# Side-chain swaps in a nanobody designed against TusA

The target was the sulfur carrier protein TusA from Gammaproteobacteria.

Target sequence: MLIEADAELDARGLFCPEPVMMLHTKVRELAAGEVLKVSATDPSTQRDIPKFCTFLEHQLLDSSEEDGTYTYFIRKKL

Starting nanobody, numbered sequentially along the chain: EVQLLESGGGEVQPGGSLRLSCAASGFTLGEYFMSWYRQAPGKQREWVSIIFKDGFIHYAESVKGRFTISRDNAKNTLYLQMSSLRAEDTAVYYCARNDNYRDSRGRLRWRAYWGQGTLVTVKP

In silico complex, binder last:
């Protein structure tokens, strides 16, 4: 099943806290219900991004990993 | 003018506690990402904790459960409550204001404005 994103954030090569800090800023730029695709390489994002989504009540639609790159699809809360 | 003044460092026994303070001036602390970093002798500066504008808090794995970041917006002051201190926590601790900006290609980037630091020594 394909998830279409309305925007992208490239956080590859960055380490904690940068990916989550940038995610916070980027999500504030979105309209309610829009989907953001996030690419990251820091393994800590596997813990941190779901926590971020839970805290701010955003929906984590998908998370996956391929060749050391983690991909997250996040819908901004309605 | 932006200024960050750390205080509260000193010597402490293993297992002890300290509270660091960072008085901010020239800006409203609650409108920014605020963080603590530390630098041990001979090591690179490392991130310790961050508090976001909306109150989201995050810690480095090495300090989780032992350190607590907080702020008092009325006093424009950031705090780091440290407990269960270990020799490995010996470092100069820096308060930082974190800003996002867009570079010339429109990519989100970040930067920090640093204080002068306060020394924490955990003695054997």
């Amino acid at each position: 099943m394909l998830i279409e994103a309305d925007a992208e954030l490239d956080a590859r090569g960055l380490f904690c806290p940068e990916p989550v800090m940038m995610l916070h800023t980027k999500v504030r730029e979105l309209a309610a219900g829009e989907v953001l695709k996030v690419s990251a390489t820091d393994p800590s994002t596997q813990r941190d991004i779901p926590k971020f989504c839970t805290f701010l009540e955003h929906q984590l639609l998908d998370s996956s990993e391929e060749d050391g790159t983690y991909t997250y699809f996040i819908r901004k809360k309605l | 003018e932006v200024q960050l003044l750390e205080s509260g460092g000193g010597e402490v026994q293993p297992g002890g506690s300290l509270r660091l303070s960072c008085a901010a001036s020239g800006f409203t602390l609650g409108e920014y990402f605020m963080s603590w970093y530390r630098q041990a002798p001979g090591k690179q500066r490392e991130w310790v904790s961050i508090i976001f504008k909306d109150g989201f808090i995050h810690y480095a794995e090495s300090v989780k459960g032992r350190f607590t970041i907080s702020r008092d917006n009325a006093k424009n002051t950031l705090y780091l409550q440290m407990s269960s201190l270990r020799a490995e926590d010996t470092a100069v601790y820096y308060c930082a204001r974190n800003d996002n900006y867009r570079d010339s290609r429109g990519r989100l980037r970040w930067r920090a404005y640093w204080g002068q630091g306060t020394l924490v020594t955990v003695k054997p």

All structures and binding outcomes described here were predicted, and none was measured.

## G55P

Proline replaced G55, a CDR2 residue that only grazed target F55. The variant ranked worse than the starting design, which remained the template. No reliable complex was obtained, so there were no contacts to interpret, although the rigid proline ring may have been a poor fit for this part of the loop.

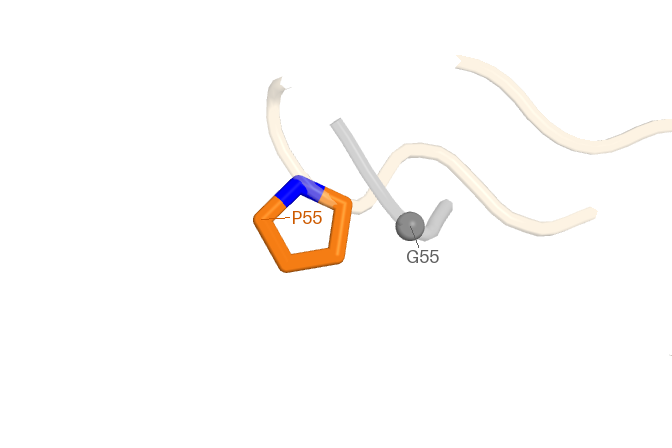
The G55P site, with no target residue near enough to draw; close-ups show the old side chain in gray, the new one in orange and target residues in blue. Only one of the repeated predictions is pictured each time, with dashes for its possible hydrogen bonds; some don't hold up in repeat predictions, and the text doesn't count them.

## G55I

The same glycine, at the edge of target F55, was changed to isoleucine. This swap was predicted to be deleterious and was dropped. Again the nanobody could not be placed with confidence. One possible reading is that the position had little room for a branched side chain.

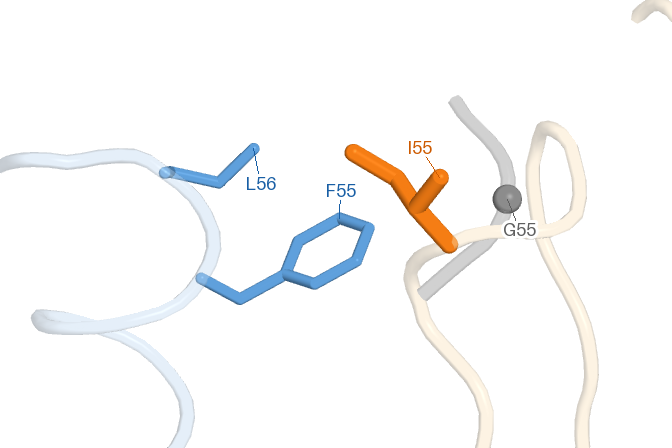
G55I laid onto the template's pose, with target F55 and L56.

## I50L

In CDR2, I50 rested against target P17 and M21 and was exchanged for its isomer leucine. The swap was predicted to be neutral, and I50 was kept. L50 met the same partners. Binder F56 gained target H24, while binder F52 lost target V20 and M21 and binder D54 stopped packing against H24. Either aliphatic shape apparently served this nonpolar patch.

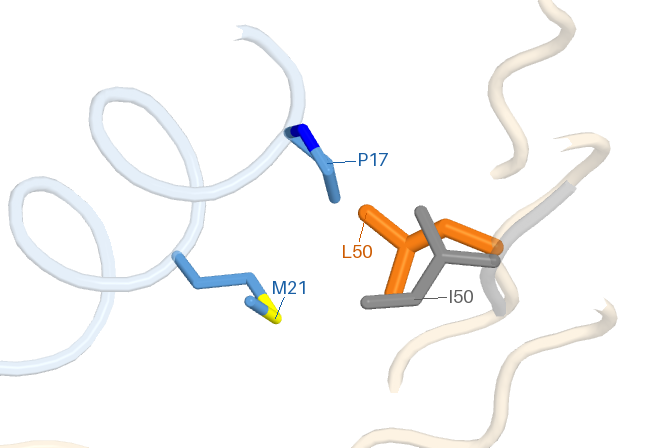
I50L beside target P17 and M21.

## N100V

Valine replaced N100 of CDR3, which lay against target T25 and formed a hydrogen bond with it. Predicted binding was much stronger, and the variant became the template. V100 gave up the hydrogen bond but stayed against T25 and reached target M21 and M22, while binder W110 also gained M22. A compact hydrophobic side chain probably suited this methionine-rich stretch of helix better than a polar amide, which is costly to remove from water.

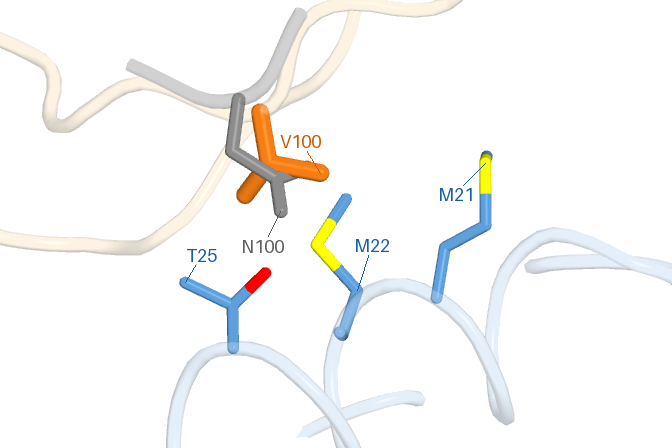
N100V with target M21, M22 and T25.

## R109K

R109 in CDR3 made only glancing contact with target M22 and was changed to lysine. The variant ranked about level with the template and was not retained. K109 was just as peripheral, so exchanging one positive side chain for another presumably altered little that the target encountered.

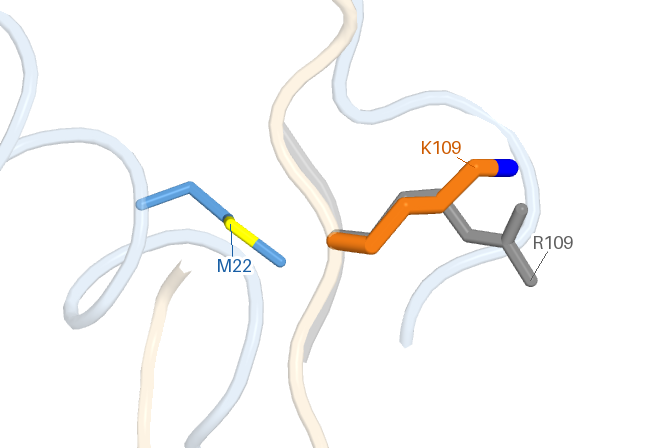
R109K near target M22.

## V100Y

Binder V100, seated on target M21, M22 and T25, was enlarged to tyrosine. The variant came out far behind in the prediction, and valine stayed. Y100 touched the same residues, but binder W110 lost its hydrogen bond to target E18 and its packing against M22, and binder I50 lost target P17. The large ring may have fitted only by disturbing the surrounding interface.

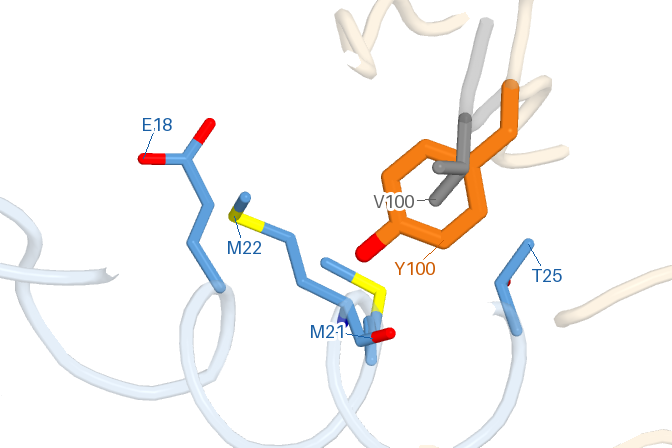
V100Y with target E18, M21, M22 and T25.

## R102N

Asparagine replaced R102 of CDR3, which formed a salt bridge with target E29 but also lay near the positive target K26. Predicted binding was essentially unchanged, so the template kept arginine. N102 hydrogen-bonded to E29, and binder L108 gained contact with target M22 as binder V100 lost it. Relief from charge repulsion may have roughly offset the loss of the salt bridge.

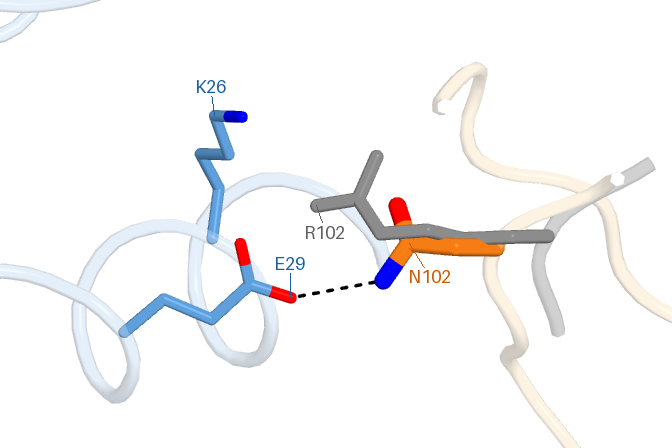
R102N with target K26 and E29.

## F33W

F33 in CDR1 lay against target M21 and H24 and was swapped for tryptophan. The variant was a far poorer predicted binder and was set aside. It gave no trustworthy binding arrangement, leaving the cause uncertain. The indole may simply have been too large for the space that the phenyl ring had filled.

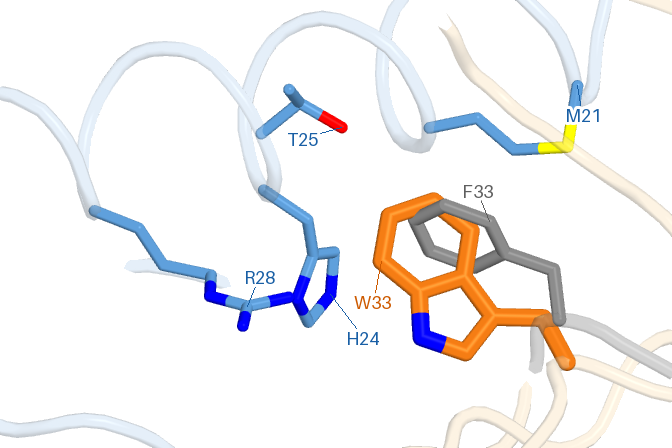
F33W with target M21, H24, T25 and R28.

## F33I

Isoleucine was next placed at binder position 33, removing the ring that met target M21 and H24. The variant ranked worse, and F33 was retained. I33 held M21 but not H24. Binder F56 picked up H24, while binder V100 lost target M22. Together with the tryptophan result, this suggested that phenylalanine was large enough to span the site without crowding it.

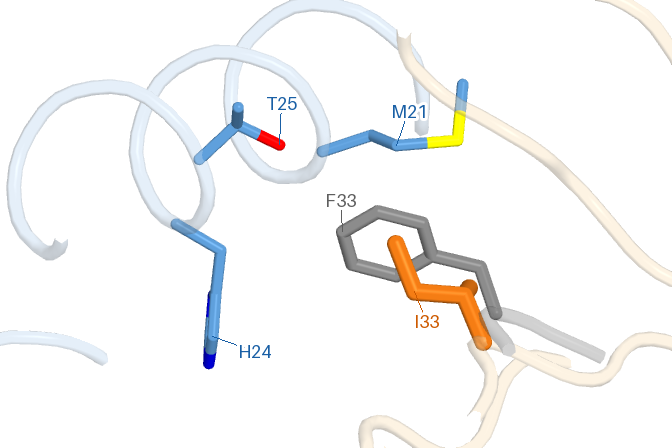
F33I with target M21, H24 and T25.

## G55V

Binder G55, in marginal contact with target F55, was changed to valine. Predicted binding was much weaker, and the swap was discarded. V55 packed against F55 and made a backbone hydrogen bond to target K51. Binder F33 gained target V20 and binder K53 moved clear of target R28, but binder F52 lost target V20 and M21. The branched residue may have shifted the nanobody at a cost that its new contacts could not repay.

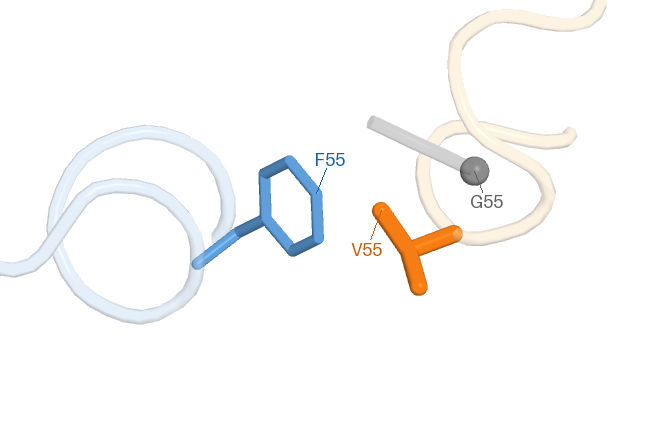
G55V with target F55, the template laid onto the variant's pose.

## D54W

D54 in CDR2 hydrogen-bonded to target H24 and lay against both H24 and target L56. Its replacement by tryptophan was predicted to be deleterious, and the template was unchanged. W54 leaned on H24 and target R28, without the hydrogen bond or the L56 contact. The added surface apparently did not compensate for a well-placed polar interaction.

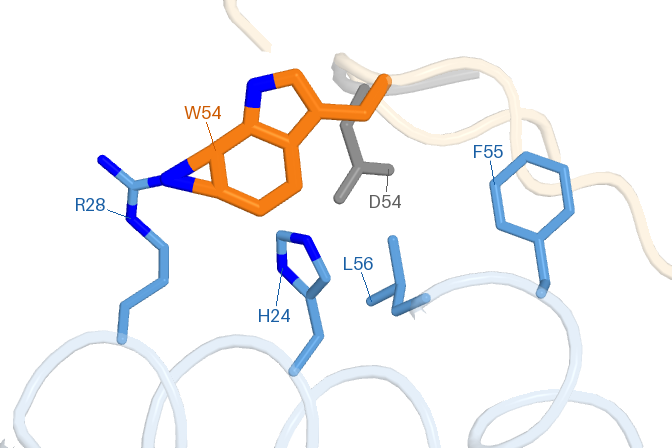
D54W with target H24, R28, F55 and L56.

## D54Y

Tyrosine was then substituted for the same aspartate, the neighbor of target H24 and L56. This variant also came out behind in the prediction, so D54 stayed. Y54 kept only the packing against H24. Since both aromatic swaps removed the hydrogen bond, a short acceptor seemed better suited to the histidine than a bulky ring.

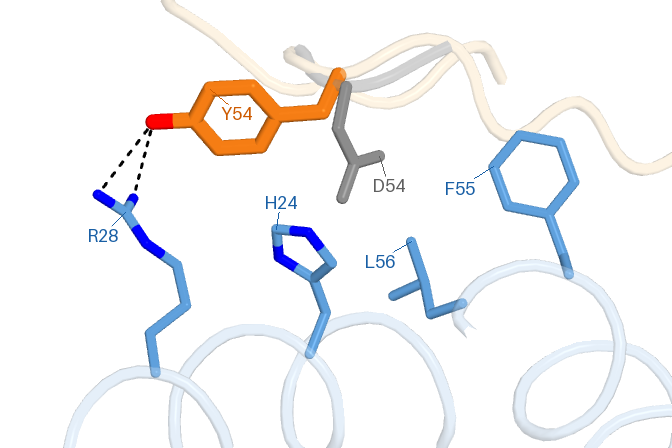
D54Y with target H24, R28, F55 and L56.

## I50Y

Binder I50, which covered target P17 and M21, was changed to tyrosine. The variant was a poorer predicted binder and was not carried forward. Y50 kept those partners, and binder F52, D54 and F56 changed contacts just as they had with the neutral I50L. Contacts alone therefore did not explain the result, though the site may have been less tolerant of tyrosine's bulk or hydroxyl group.

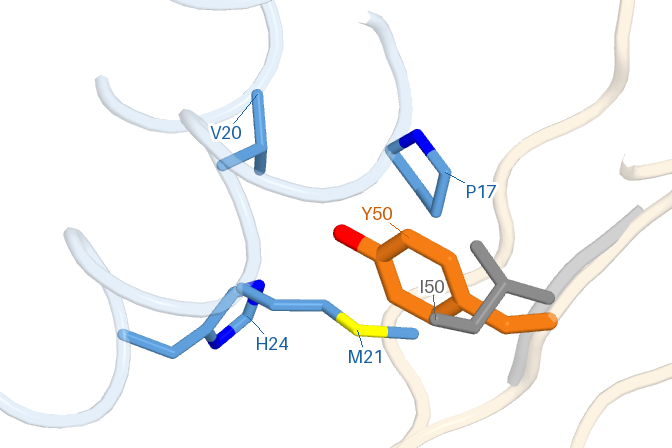
I50Y with target P17, V20, M21 and H24.

## G55A

Alanine was introduced at binder G55, which brushed target F55. The variant ranked about the same as the template, and glycine was kept. A55 likewise scarcely reached F55, while binder K53 gained packing against target H24 and binder K64 approached the like-charged target K51. Position 55 thus appeared to accept a methyl group, but not a branched side chain or a proline ring.

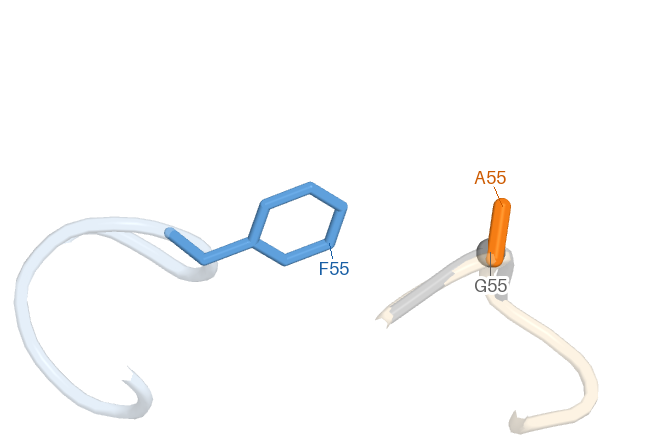
G55A near target F55.

## N98L

N98 in CDR3 sat against target M21 and was replaced by leucine. The swap was predicted to be beneficial and joined V100 in the template. L98 touched the same methionine, and no contacts changed elsewhere. The gain probably came from the character of the contact, since leucine is close to asparagine in size but offers a hydrocarbon surface to the nonpolar methionine.

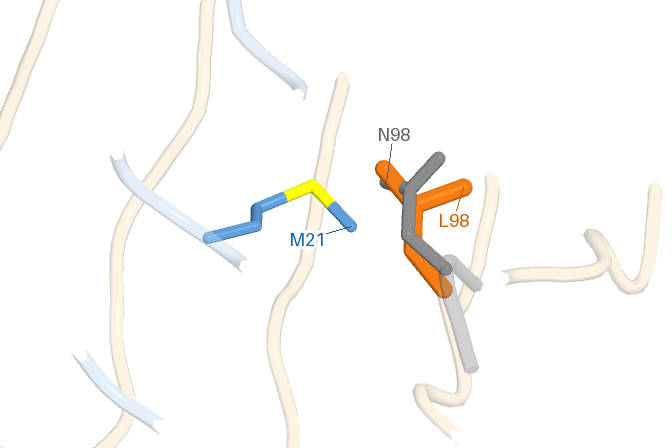
N98L beside target M21.

## K53D

K53 in CDR2 rested on target H24, with its positive charge close to target R28. Aspartate reversed that charge. The variant was a better predicted binder and became the template. D53 formed a salt bridge with R28, as did its neighbor D54, and binder F56 gained H24. Binder I57 lost a backbone hydrogen bond to target K51, and binder V100 lost target M22. Turning repulsion into attraction most likely outweighed those losses.

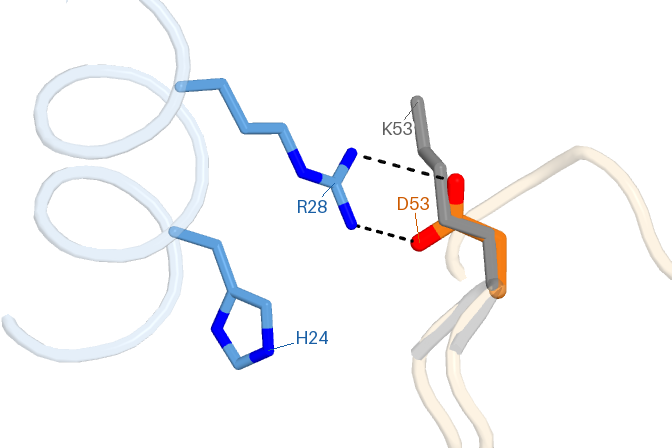
K53D with target H24 and R28.

## H58L

Leucine replaced H58 of CDR2, which touched target C16 and D48 and hydrogen-bonded to the latter. The variant came out ahead in the prediction, and the swap was kept. L58 lost the hydrogen bond and C16, but remained against D48 and reached target V20. As at position 100, extending nonpolar contact seemed to be worth more than the hydrogen bond it displaced.

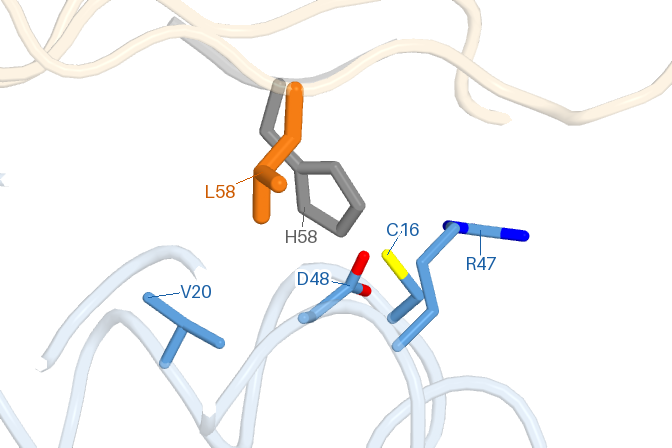
H58L with target C16, V20, R47 and D48.

## N100V, N98L, K53D and H58L together

The best design of the series carried these four swaps and ranked far better than the starting nanobody. Its interface was predicted with confidence.

Final sequence: EVQLLESGGGEVQPGGSLRLSCAASGFTLGEYFMSWYRQAPGKQREWVSIIFDDGFILYAESVKGRFTISRDNAKNTLYLQMSSLRAEDTAVYYCARLDVYRDSRGRLRWRAYWGQGTLVTVKP

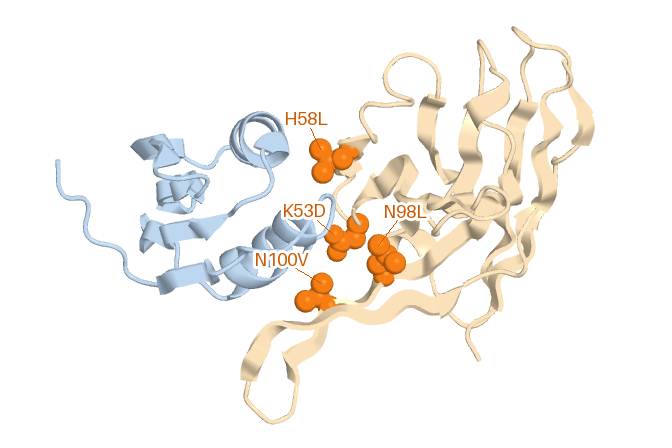
The whole final complex, with the target in pale blue, the binder in pale orange and side chains that differ from the start as orange spheres.

The predictions favored a binder that covered the nonpolar surface around target M21, including P17, V20 and M22, with hydrophobic side chains of closely matched size. On the nanobody, this meant valine at 100, leucine at 98 and 58, isoleucine or leucine at 50, and phenylalanine at 33. Binder W47, F52, F56, L108 and W110 completed the modelled packing, but they were never varied, so their individual importance remained untested.

Beside that surface, the predictions favored aspartates at binder positions 53 and 54, where they paired with target R28 and D54 also hydrogen-bonded to target H24. Binder E61, also unvaried, formed a salt bridge with target R47. Binder position 102 accepted arginine or asparagine opposite target E29, and position 109 accepted arginine or lysine.

The binder features to avoid, according to the predictions, were a positive charge at 53, asparagine at 98 or 100, aromatic rings at 50, 54 or 100, and tryptophan or isoleucine at 33. Position 55 was best left as glycine or alanine. Added hydrophobicity was favored where a modest aliphatic side chain replaced a polar one facing the target's nonpolar patch, whereas bulk alone brought no predicted benefit.